# An antibody Fv against pyridoxamine 5'-phosphate oxidase

An arginine on a target helix, met by a phenylalanine, a serine and two acidic residues of the starting antibody, marks this site on pyridoxamine 5'-phosphate oxidase from Actinomycetota. All structures and binding effects here are computed, not measured, and may be mistaken.

Target sequence: MSIPVSVVDVPTRLEEYGTAAFLVTVSPDGTPKVVHVAVVWEAGAATFRCAPGSGTLRNLGGVTRATDGPDATAGSGAGLGPATLIFPGPDVDTHSWLVDTTGQVHPDDPELALLAYESGVLHRPASGEQVHC

Starting Fv: VH: DVQLQESGPSLVKPSQTLSLTCSVTGDSKFILFWSWIRKFPGNRLEYMGYVDKTGSTYYNPSLKSRISITRDTSKNQYYLDLNSVTTEDTATYYCANLNTLYWGQGTLVTVSA VL: DIVLTQSPATLSVTPGNSVSLSCRASQSVSEFLHWYQQKSHESPRLLIKFASDRLSGIPSRFSGSGSGTDFTLSINSVETEDFGMYFCQQFRSSPSTFGGGTKLEIK

Predicted starting complex, target first:
Amino acid sequence: MSIPVSVVDVPTRLEEYGTAAFLVTVSPDGTPKVVHVAVVWEAGAATFRCAPGSGTLRNLGGVTRATDGPDATAGSGAGLGPATLIFPGPDVDTHSWLVDTTGQVHPDDPELALLAYESGVLHRPASGEQVHC
Amino acid sequence: DVQLQESGPSLVKPSQTLSLTCSVTGDSKFILFWSWIRKFPGNRLEYMGYVDKTGSTYYNPSLKSRISITRDTSKNQYYLDLNSVTTEDTATYYCANLNTLYWGQGTLVTVSA
Amino acid sequence: DIVLTQSPATLSVTPGNSVSLSCRASQSVSEFLHWYQQKSHESPRLLIKFASDRLSGIPSRFSGSGSGTDFTLSINSVETEDFGMYFCQQFRSSPSTFGGGTKLEIK
């Protein structure tokens, strides 16, 4: 159950869901890390800004996967510091807002993450008599 | 991936303005900062500054009266202008993005009479 | 400005041996330090971010350690392709600054 959310709709979604979100990042070995953040939207750059802590900052950045070679190590296929924001809905019958971003460390404040908006959806659990995980 | 290429003159006379272009190709839509860095003879590196996606700039205080960094989003290019150069501005100039993950090949600019 | 002092300035090594390169900051930069390699006639290449995080595609013989003011880049079993310049960079405080470099050369 997915309804697309474009970048121009972001201010409306922030009024609906608030500015607190879970931020999911992935370490080079594929381990997910989840933290709770407060975000600020900057429309001119189409970015969220937050201070997620050092573990999450280390998962972010403009790291691209090196070209394949004999010394290639475990790394993300995307290579650009993918990060997902989750703005939860208040209950099982409402949509949560899921936002895919590309994350970077702010060049002037290394404790600040910048999350460039890539795509967003409103998503809810399947309704009906059978709900499976 | 992103590729960066510097272009501009290799020789500039003292007191003139050094002007360089960085051309960006590849998947650049998520790049937020466009930086210039230079390497002097003797291997000293200096972070010069950046322009961001909104057009806001940061300049190293050592250069701020002489430096201008701008962008042209329609051409996917960024520019460095360094005014009133002296022989001490002789260096290899690099453009860089994504927290200095991507560097251009560098272009040597010599300042001499 | 935060000054980064790299030592030694030149390090001569026989391939197969291991080396450690030092970077010392004039004040704490926490973990906000990168390591770069620059081979002759090439642009700098980021090896280690945040003092210890090796980028994908970087050989596992490279490792970084330290925090605060004292940082080390280690290269286990140096290969001939590793010779060149190594720089540290702090990004704790603007302007970001670089160390003076260590030249790694064949003995």

The prefixes H: and L: mark the binder's heavy and light chains, each numbered sequentially; unprefixed residues belong to the target. Each mutant is built on and compared with the current lead, initially the starting Fv.

## The heavy-chain loops and neighboring contacts

Would H:Leu32→Arg + H:Phe33→Gln + H:Leu101→Asp make binding worse or better?

Far worse, by prediction. In the current lead, H:Leu32 lies against Thr47, Gln104 and Leu114, and H:Phe33 against Pro107 and Leu114; H:Leu101 has no stable partner. The mutant cannot be placed reliably, perhaps because polar side chains suit this largely nonpolar patch poorly.

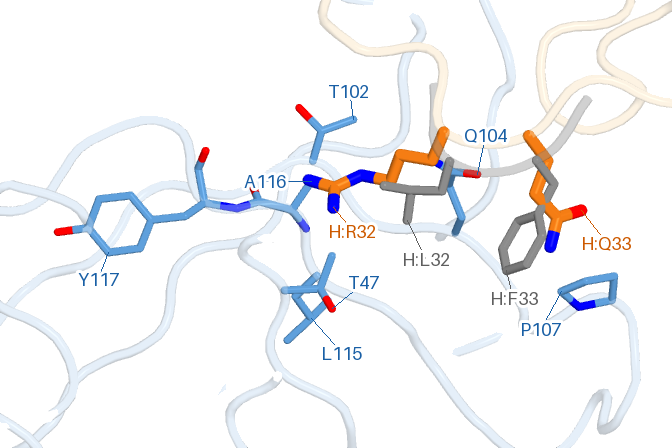
H:Leu32→Arg + H:Phe33→Gln overlaid on the earlier pose near Thr47, Gln104 and Pro107, with old side chains gray, new ones orange and target residues blue. The close-ups each come from a single predicted structure, whose polar contacts are dashed; some don't hold up in repeat predictions, and the text doesn't count them.

Is H:Thr54→Ser + L:Arg92→Tyr worth making?

Probably not; binding is predicted to fall sharply. H:Thr54 rests on Gly44 and Ala45, and L:Arg92 forms a salt bridge with Glu111. Serine lacks threonine's methyl group and tyrosine lacks arginine's charge. Either could matter, and no dependable complex emerges.

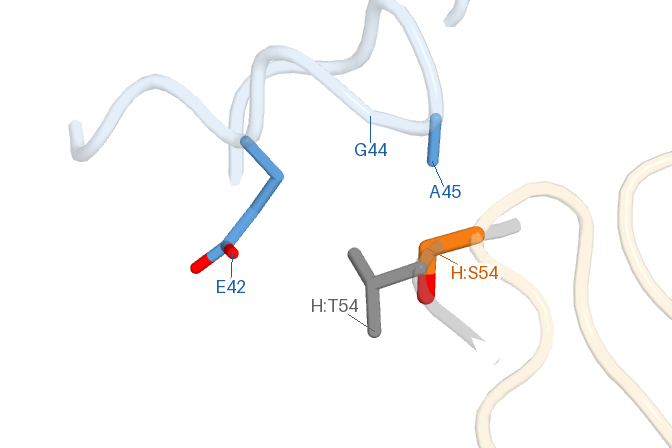
H:Thr54→Ser beside Glu42, Gly44 and Ala45.

In which direction does H:Leu98→Ile + H:Tyr102→Thr push binding?

Upward, in the model, and this mutant becomes the current lead. H:Leu98 only grazes Leu80 and Gln104, whereas isoleucine, branching nearer the backbone, settles against Pro107. Neither residue at H:102 holds a steady contact. H:Leu101 now meets Gly79, while H:Asn99 loses its hydrogen bond to the Val105 backbone. Better nonpolar packing may outweigh that loss, though neither edit is tested alone.

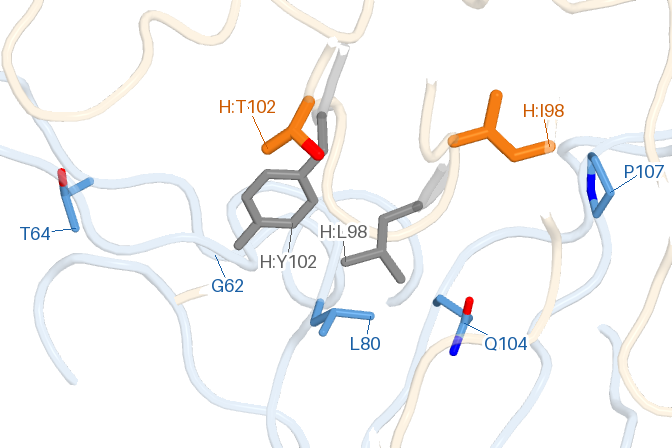
H:Leu98→Ile + H:Tyr102→Thr with Leu80, Gln104 and Pro107.

## The aromatic contacts and CDR-H3

Does L:Phe32→Leu + L:Phe50→Ile weaken binding?

Yes, predicted binding drops greatly. L:Phe32 covers Pro110 and Glu111, while L:Phe50 lies against Leu57, Arg58 and Val105 and makes a backbone hydrogen bond to Arg58. The mutant's placement is uncertain. Both replacements are hydrophobic, suggesting that ring size or flatness matters at one position or both.

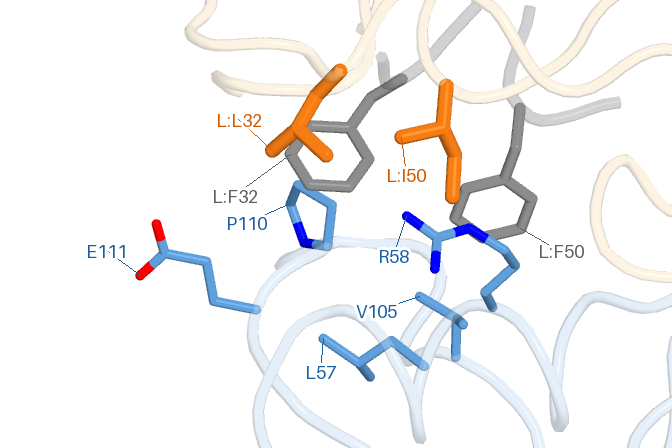
L:Phe32→Leu + L:Phe50→Ile with Leu57, Arg58, Pro110 and Glu111.

Which way should H:Phe30→Tyr + H:Leu101→Lys + H:Thr102→Tyr shift affinity?

Downward; a large drop is expected, with no trustworthy pose. H:Phe30 contacts the target's Thr102 and Glu118, and its backbone bonds to Gln104. H:Leu101 touches Gly79, and H:Thr102 has no regular partner. The hydroxyl at H:30 may fit poorly, but the other edits could also contribute.

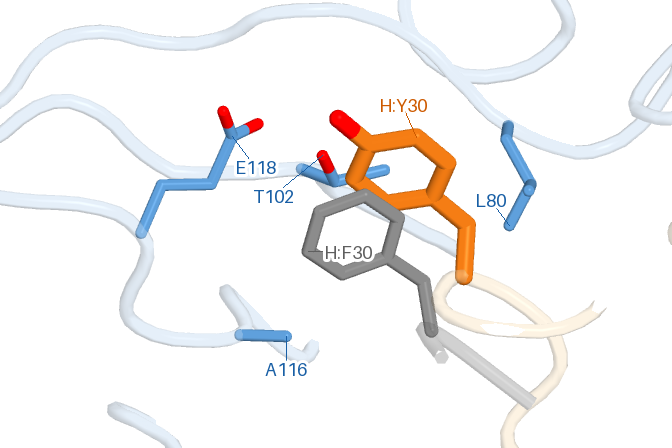
H:Phe30→Tyr overlaid on the earlier pose near the target's Leu80, Thr102 and Glu118.

Would H:Thr100→Ile + L:Asp53→Ile leave the binder better or worse off?

Worse, as modelled. H:Ile100 keeps threonine's contact with Leu80 but not Gly77. L:Ile53 leans on Arg58, where aspartate forms a salt bridge. Losing that polar pairing may cost more than a new hydrogen bond from H:Thr102 to the Gly75 backbone returns.

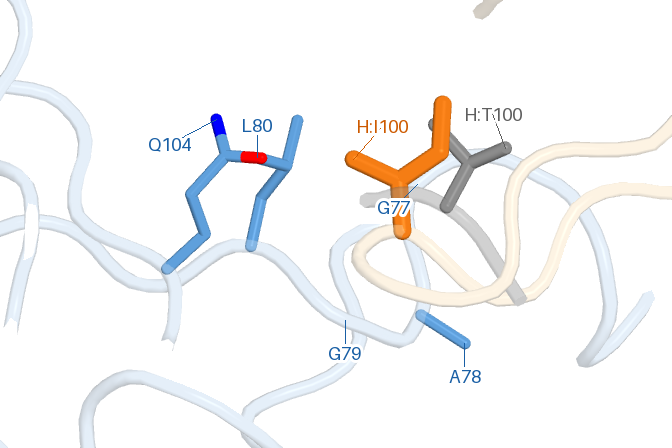
H:Thr100→Ile beside Gly77, Gly79 and Leu80.

Is there anything to gain from H:Thr54→Tyr + L:Lys49→His + L:Arg92→Leu?

Probably not; computed binding falls steeply, and the pose is unresolved. Tyrosine may crowd Gly44 and Ala45, where threonine fits. Histidine may be too short to reproduce lysine's hydrogen bond to the Gly61 backbone, and leucine cannot keep the salt bridge with Glu111.

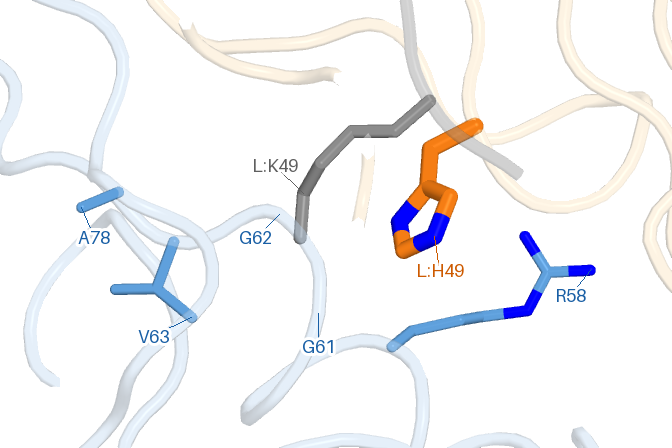
L:Lys49→His near Arg58, Gly61 and Gly62.

Where does H:Phe30→Lys + H:Ile98→Leu + H:Leu101→Pro take binding?

Downward, by prediction. H:Lys30 keeps the Thr102 contact and the backbone bond to Gln104 but exchanges Glu118 for Leu80. H:Leu98 lets go of Pro107, and H:Pro101 leaves Gly79 to brush Ala78. H:Asn99 switches its hydrogen bond from Gln104 to the Val105 backbone, H:Phe33 reaches His106, and H:Thr100 bonds backbone to backbone with Gly79. These gains apparently do not repay the lost packing.

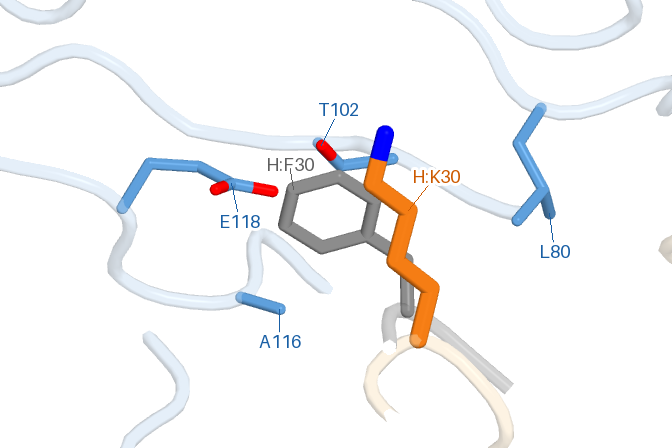
H:Phe30→Lys among the target's Leu80, Thr102 and Glu118.

Does H:Leu101→Pro + H:Thr102→Tyr loosen the binder's hold?

Yes, it is predicted to. Proline contacts Val63 instead of Gly79, and tyrosine only skims Ala78. H:Ile31 gains Leu80, but H:Asn99 loses both its packing and its hydrogen bond with Gln104. Proline's restricted backbone may reshape CDR-H3 at a neighbor's expense.

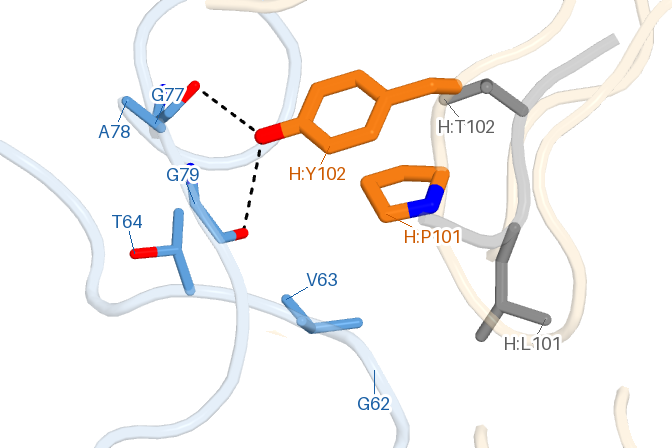
H:Leu101→Pro + H:Thr102→Tyr near Val63, Ala78 and Gly79.

## Around the Arg58 helix and the Gln104 strand

How should affinity respond to L:Phe32→His + L:Phe50→Tyr + L:Phe91→Tyr?

It is expected to drop a long way. L:His32 keeps Pro110 but loses Glu111, while L:Tyr91 preserves the Pro110 contact. L:Tyr50 still lies on Arg58 but gives up Leu57, Val105 and the backbone hydrogen bond. More polar rings seem a poor substitute for phenylalanine here, although their separate costs are unknown.

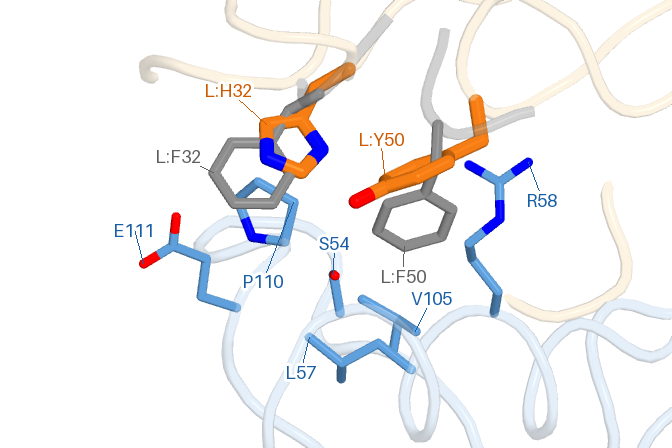
L:Phe32→His + L:Phe50→Tyr with Leu57, Arg58, Val105 and Pro110.

Would H:Phe33→Leu + L:Phe50→Ile + L:Ser56→Phe help binding or hurt it?

Hurt it badly, in the model, leaving no credible pose. The edits remove one ring from Pro107 and Leu114 and another from Leu57, Arg58 and Val105. Adding a ring at L:56, where serine scarcely reaches Thr64, Ala66 and Ala74, apparently cannot compensate.

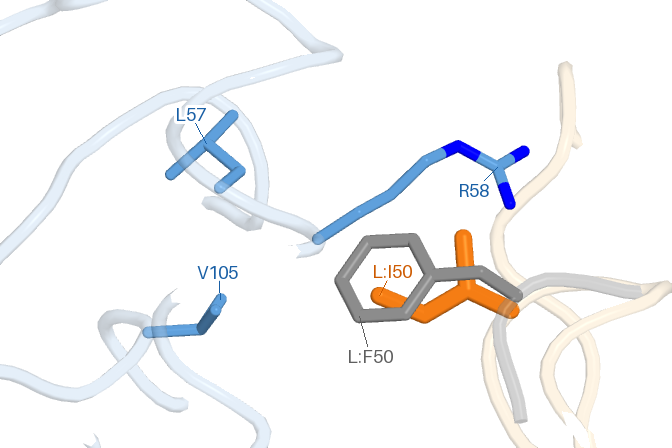
L:Phe50→Ile overlaid on the earlier pose beside Leu57, Arg58 and Val105.

Is H:Thr54→Gly + L:Asp53→Leu + L:Arg92→Gly worthwhile?

Probably not; a large loss of binding is predicted, and the complex is poorly defined. The side chains that pair with Arg58 and Glu111 are gone, as is the one resting on Gly44 and Ala45. Two glycines may also make the loops more flexible.

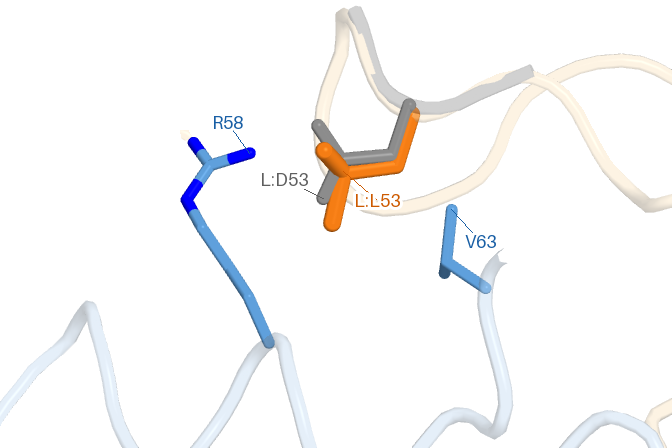
L:Asp53→Leu overlaid on the earlier pose near Arg58 and Val63.

In which direction does H:Phe30→Tyr + H:Asn99→Gln + H:Leu101→Ser move binding?

Far downward, as computed, without a reliable pose. Glutamine's extra length may spoil asparagine's hydrogen bond to Gln104, and serine offers Gly79 less surface than leucine. Tyrosine again replaces the ring against Thr102 and Glu118, which makes it suspect without isolating it.

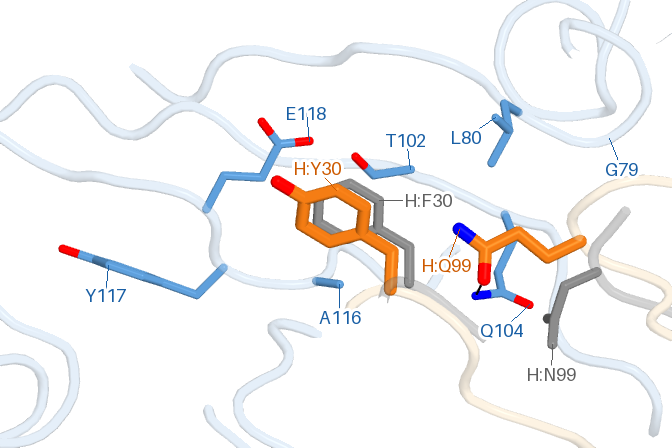
H:Phe30→Tyr + H:Asn99→Gln with the target's Thr102, Gln104 and Glu118.

Does H:Tyr58→Lys + L:Lys49→Arg + L:Asp53→Gln weaken binding?

No, it strengthens predicted binding, and this mutant becomes the current lead. H:Tyr58 hardly reaches Asp108, whereas lysine lies against it and forms a salt bridge. L:Arg49 still touches Gly61 but bonds to the backbone of Arg58 and Leu60 instead of Gly61. L:Gln53 trades the Arg58 salt bridge for packing and a hydrogen bond to that residue's backbone. H:Asn99 regains the Val105 backbone, and H:Leu101 leaves Gly79. The new charge pair and the donors facing the target's backbone plausibly share the credit.

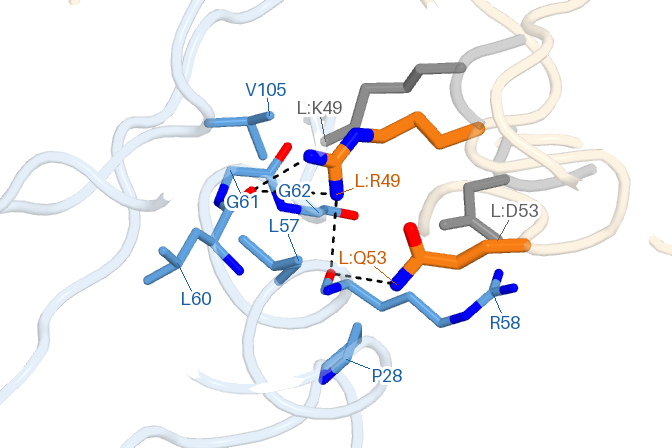
L:Lys49→Arg + L:Asp53→Gln beside Arg58, Leu60 and Gly61.

## The Pro107–Asp108 loop

Which way should H:Tyr50→His + L:Leu55→Gln shift affinity?

Downward, according to the prediction. H:Tyr50 lies across Pro107 and Asp108 and hydrogen bonds to the latter. The smaller histidine keeps that bond and the Pro107 contact but loses the packing against Asp108. L:Gln55 merely brushes Gly61 and Ala78, where leucine has no lasting contact. The reduced packing may explain the decline.

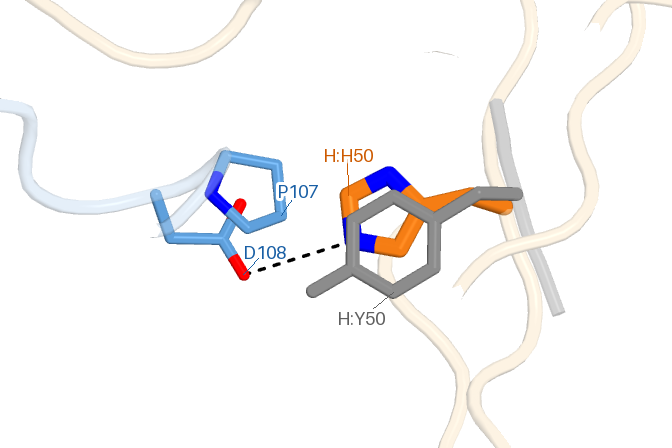
H:Tyr50→His beside Pro107 and Asp108.

Would H:Tyr50→Arg + L:Phe50→Lys make binding worse or better?

Much worse, by prediction, with no convincing placement. Arginine could in principle pair with Asp108, but it replaces the ring covering that residue and Pro107. Lysine removes the ring against Leu57, Arg58 and Val105, and its charge may repel Arg58.

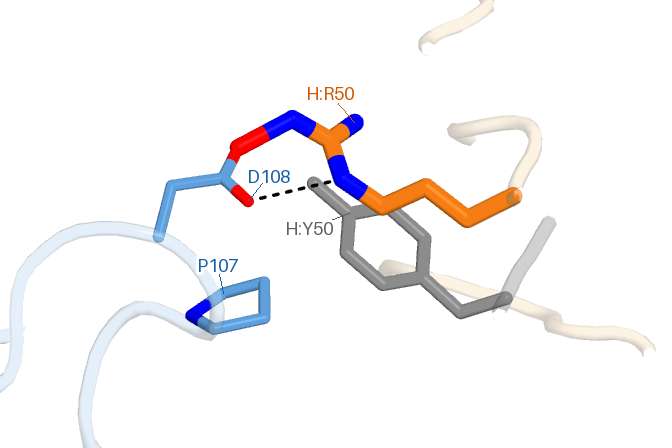
H:Tyr50→Arg beside Pro107 and Asp108.

## The whole interface

The best design overall carries H:Tyr58→Lys + H:Leu98→Ile + H:Tyr102→Thr + L:Lys49→Arg + L:Asp53→Gln. It is predicted to bind far better than the starting Fv, through a confidently modelled interface.

Final Fv: VH: DVQLQESGPSLVKPSQTLSLTCSVTGDSKFILFWSWIRKFPGNRLEYMGYVDKTGSTKYNPSLKSRISITRDTSKNQYYLDLNSVTTEDTATYYCANINTLTWGQGTLVTVSA VL: DIVLTQSPATLSVTPGNSVSLSCRASQSVSEFLHWYQQKSHESPRLLIRFASQRLSGIPSRFSGSGSGTDFTLSINSVETEDFGMYFCQQFRSSPSTFGGGTKLEIK

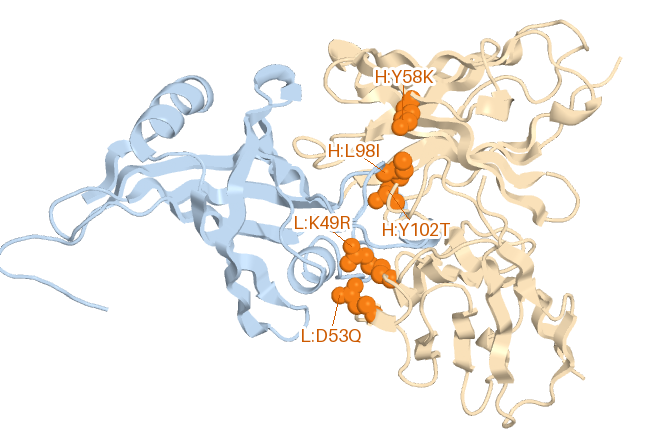
The final complex, with the target pale blue, the binder pale orange and side chains that differ from the start as orange spheres.

What does this target want from a binder?

The predictions favor a hydrophobic, largely aromatic center: phenylalanine at L:50 against Leu57, Arg58 and Val105, at L:32 and L:91 against Pro110, and at H:30 against Thr102 and Glu118. H:Phe33, H:Tyr50 and H:Ile98 gather around Pro107, H:Leu32 covers Leu114, and the compact H:Thr54 fits beside Gly44 and Ala45.

Around that center, they favor a positive charge at H:58 for Asp108 and long hydrogen-bond donors, L:Arg49 and L:Gln53, for the backbone near Arg58. A salt bridge from L:53 appears dispensable, though L:Glu31 retains one with Arg58. L:Arg92 is safer kept: every mutant replacing it fares far worse, even though its Glu111 bridge is not among the final contacts.

Since all edits come in groups, each preference is an inference. The predictions disfavor combinations that shrink the central rings or make them more polar, put an aliphatic residue at L:53, or put proline or a polar residue at H:101.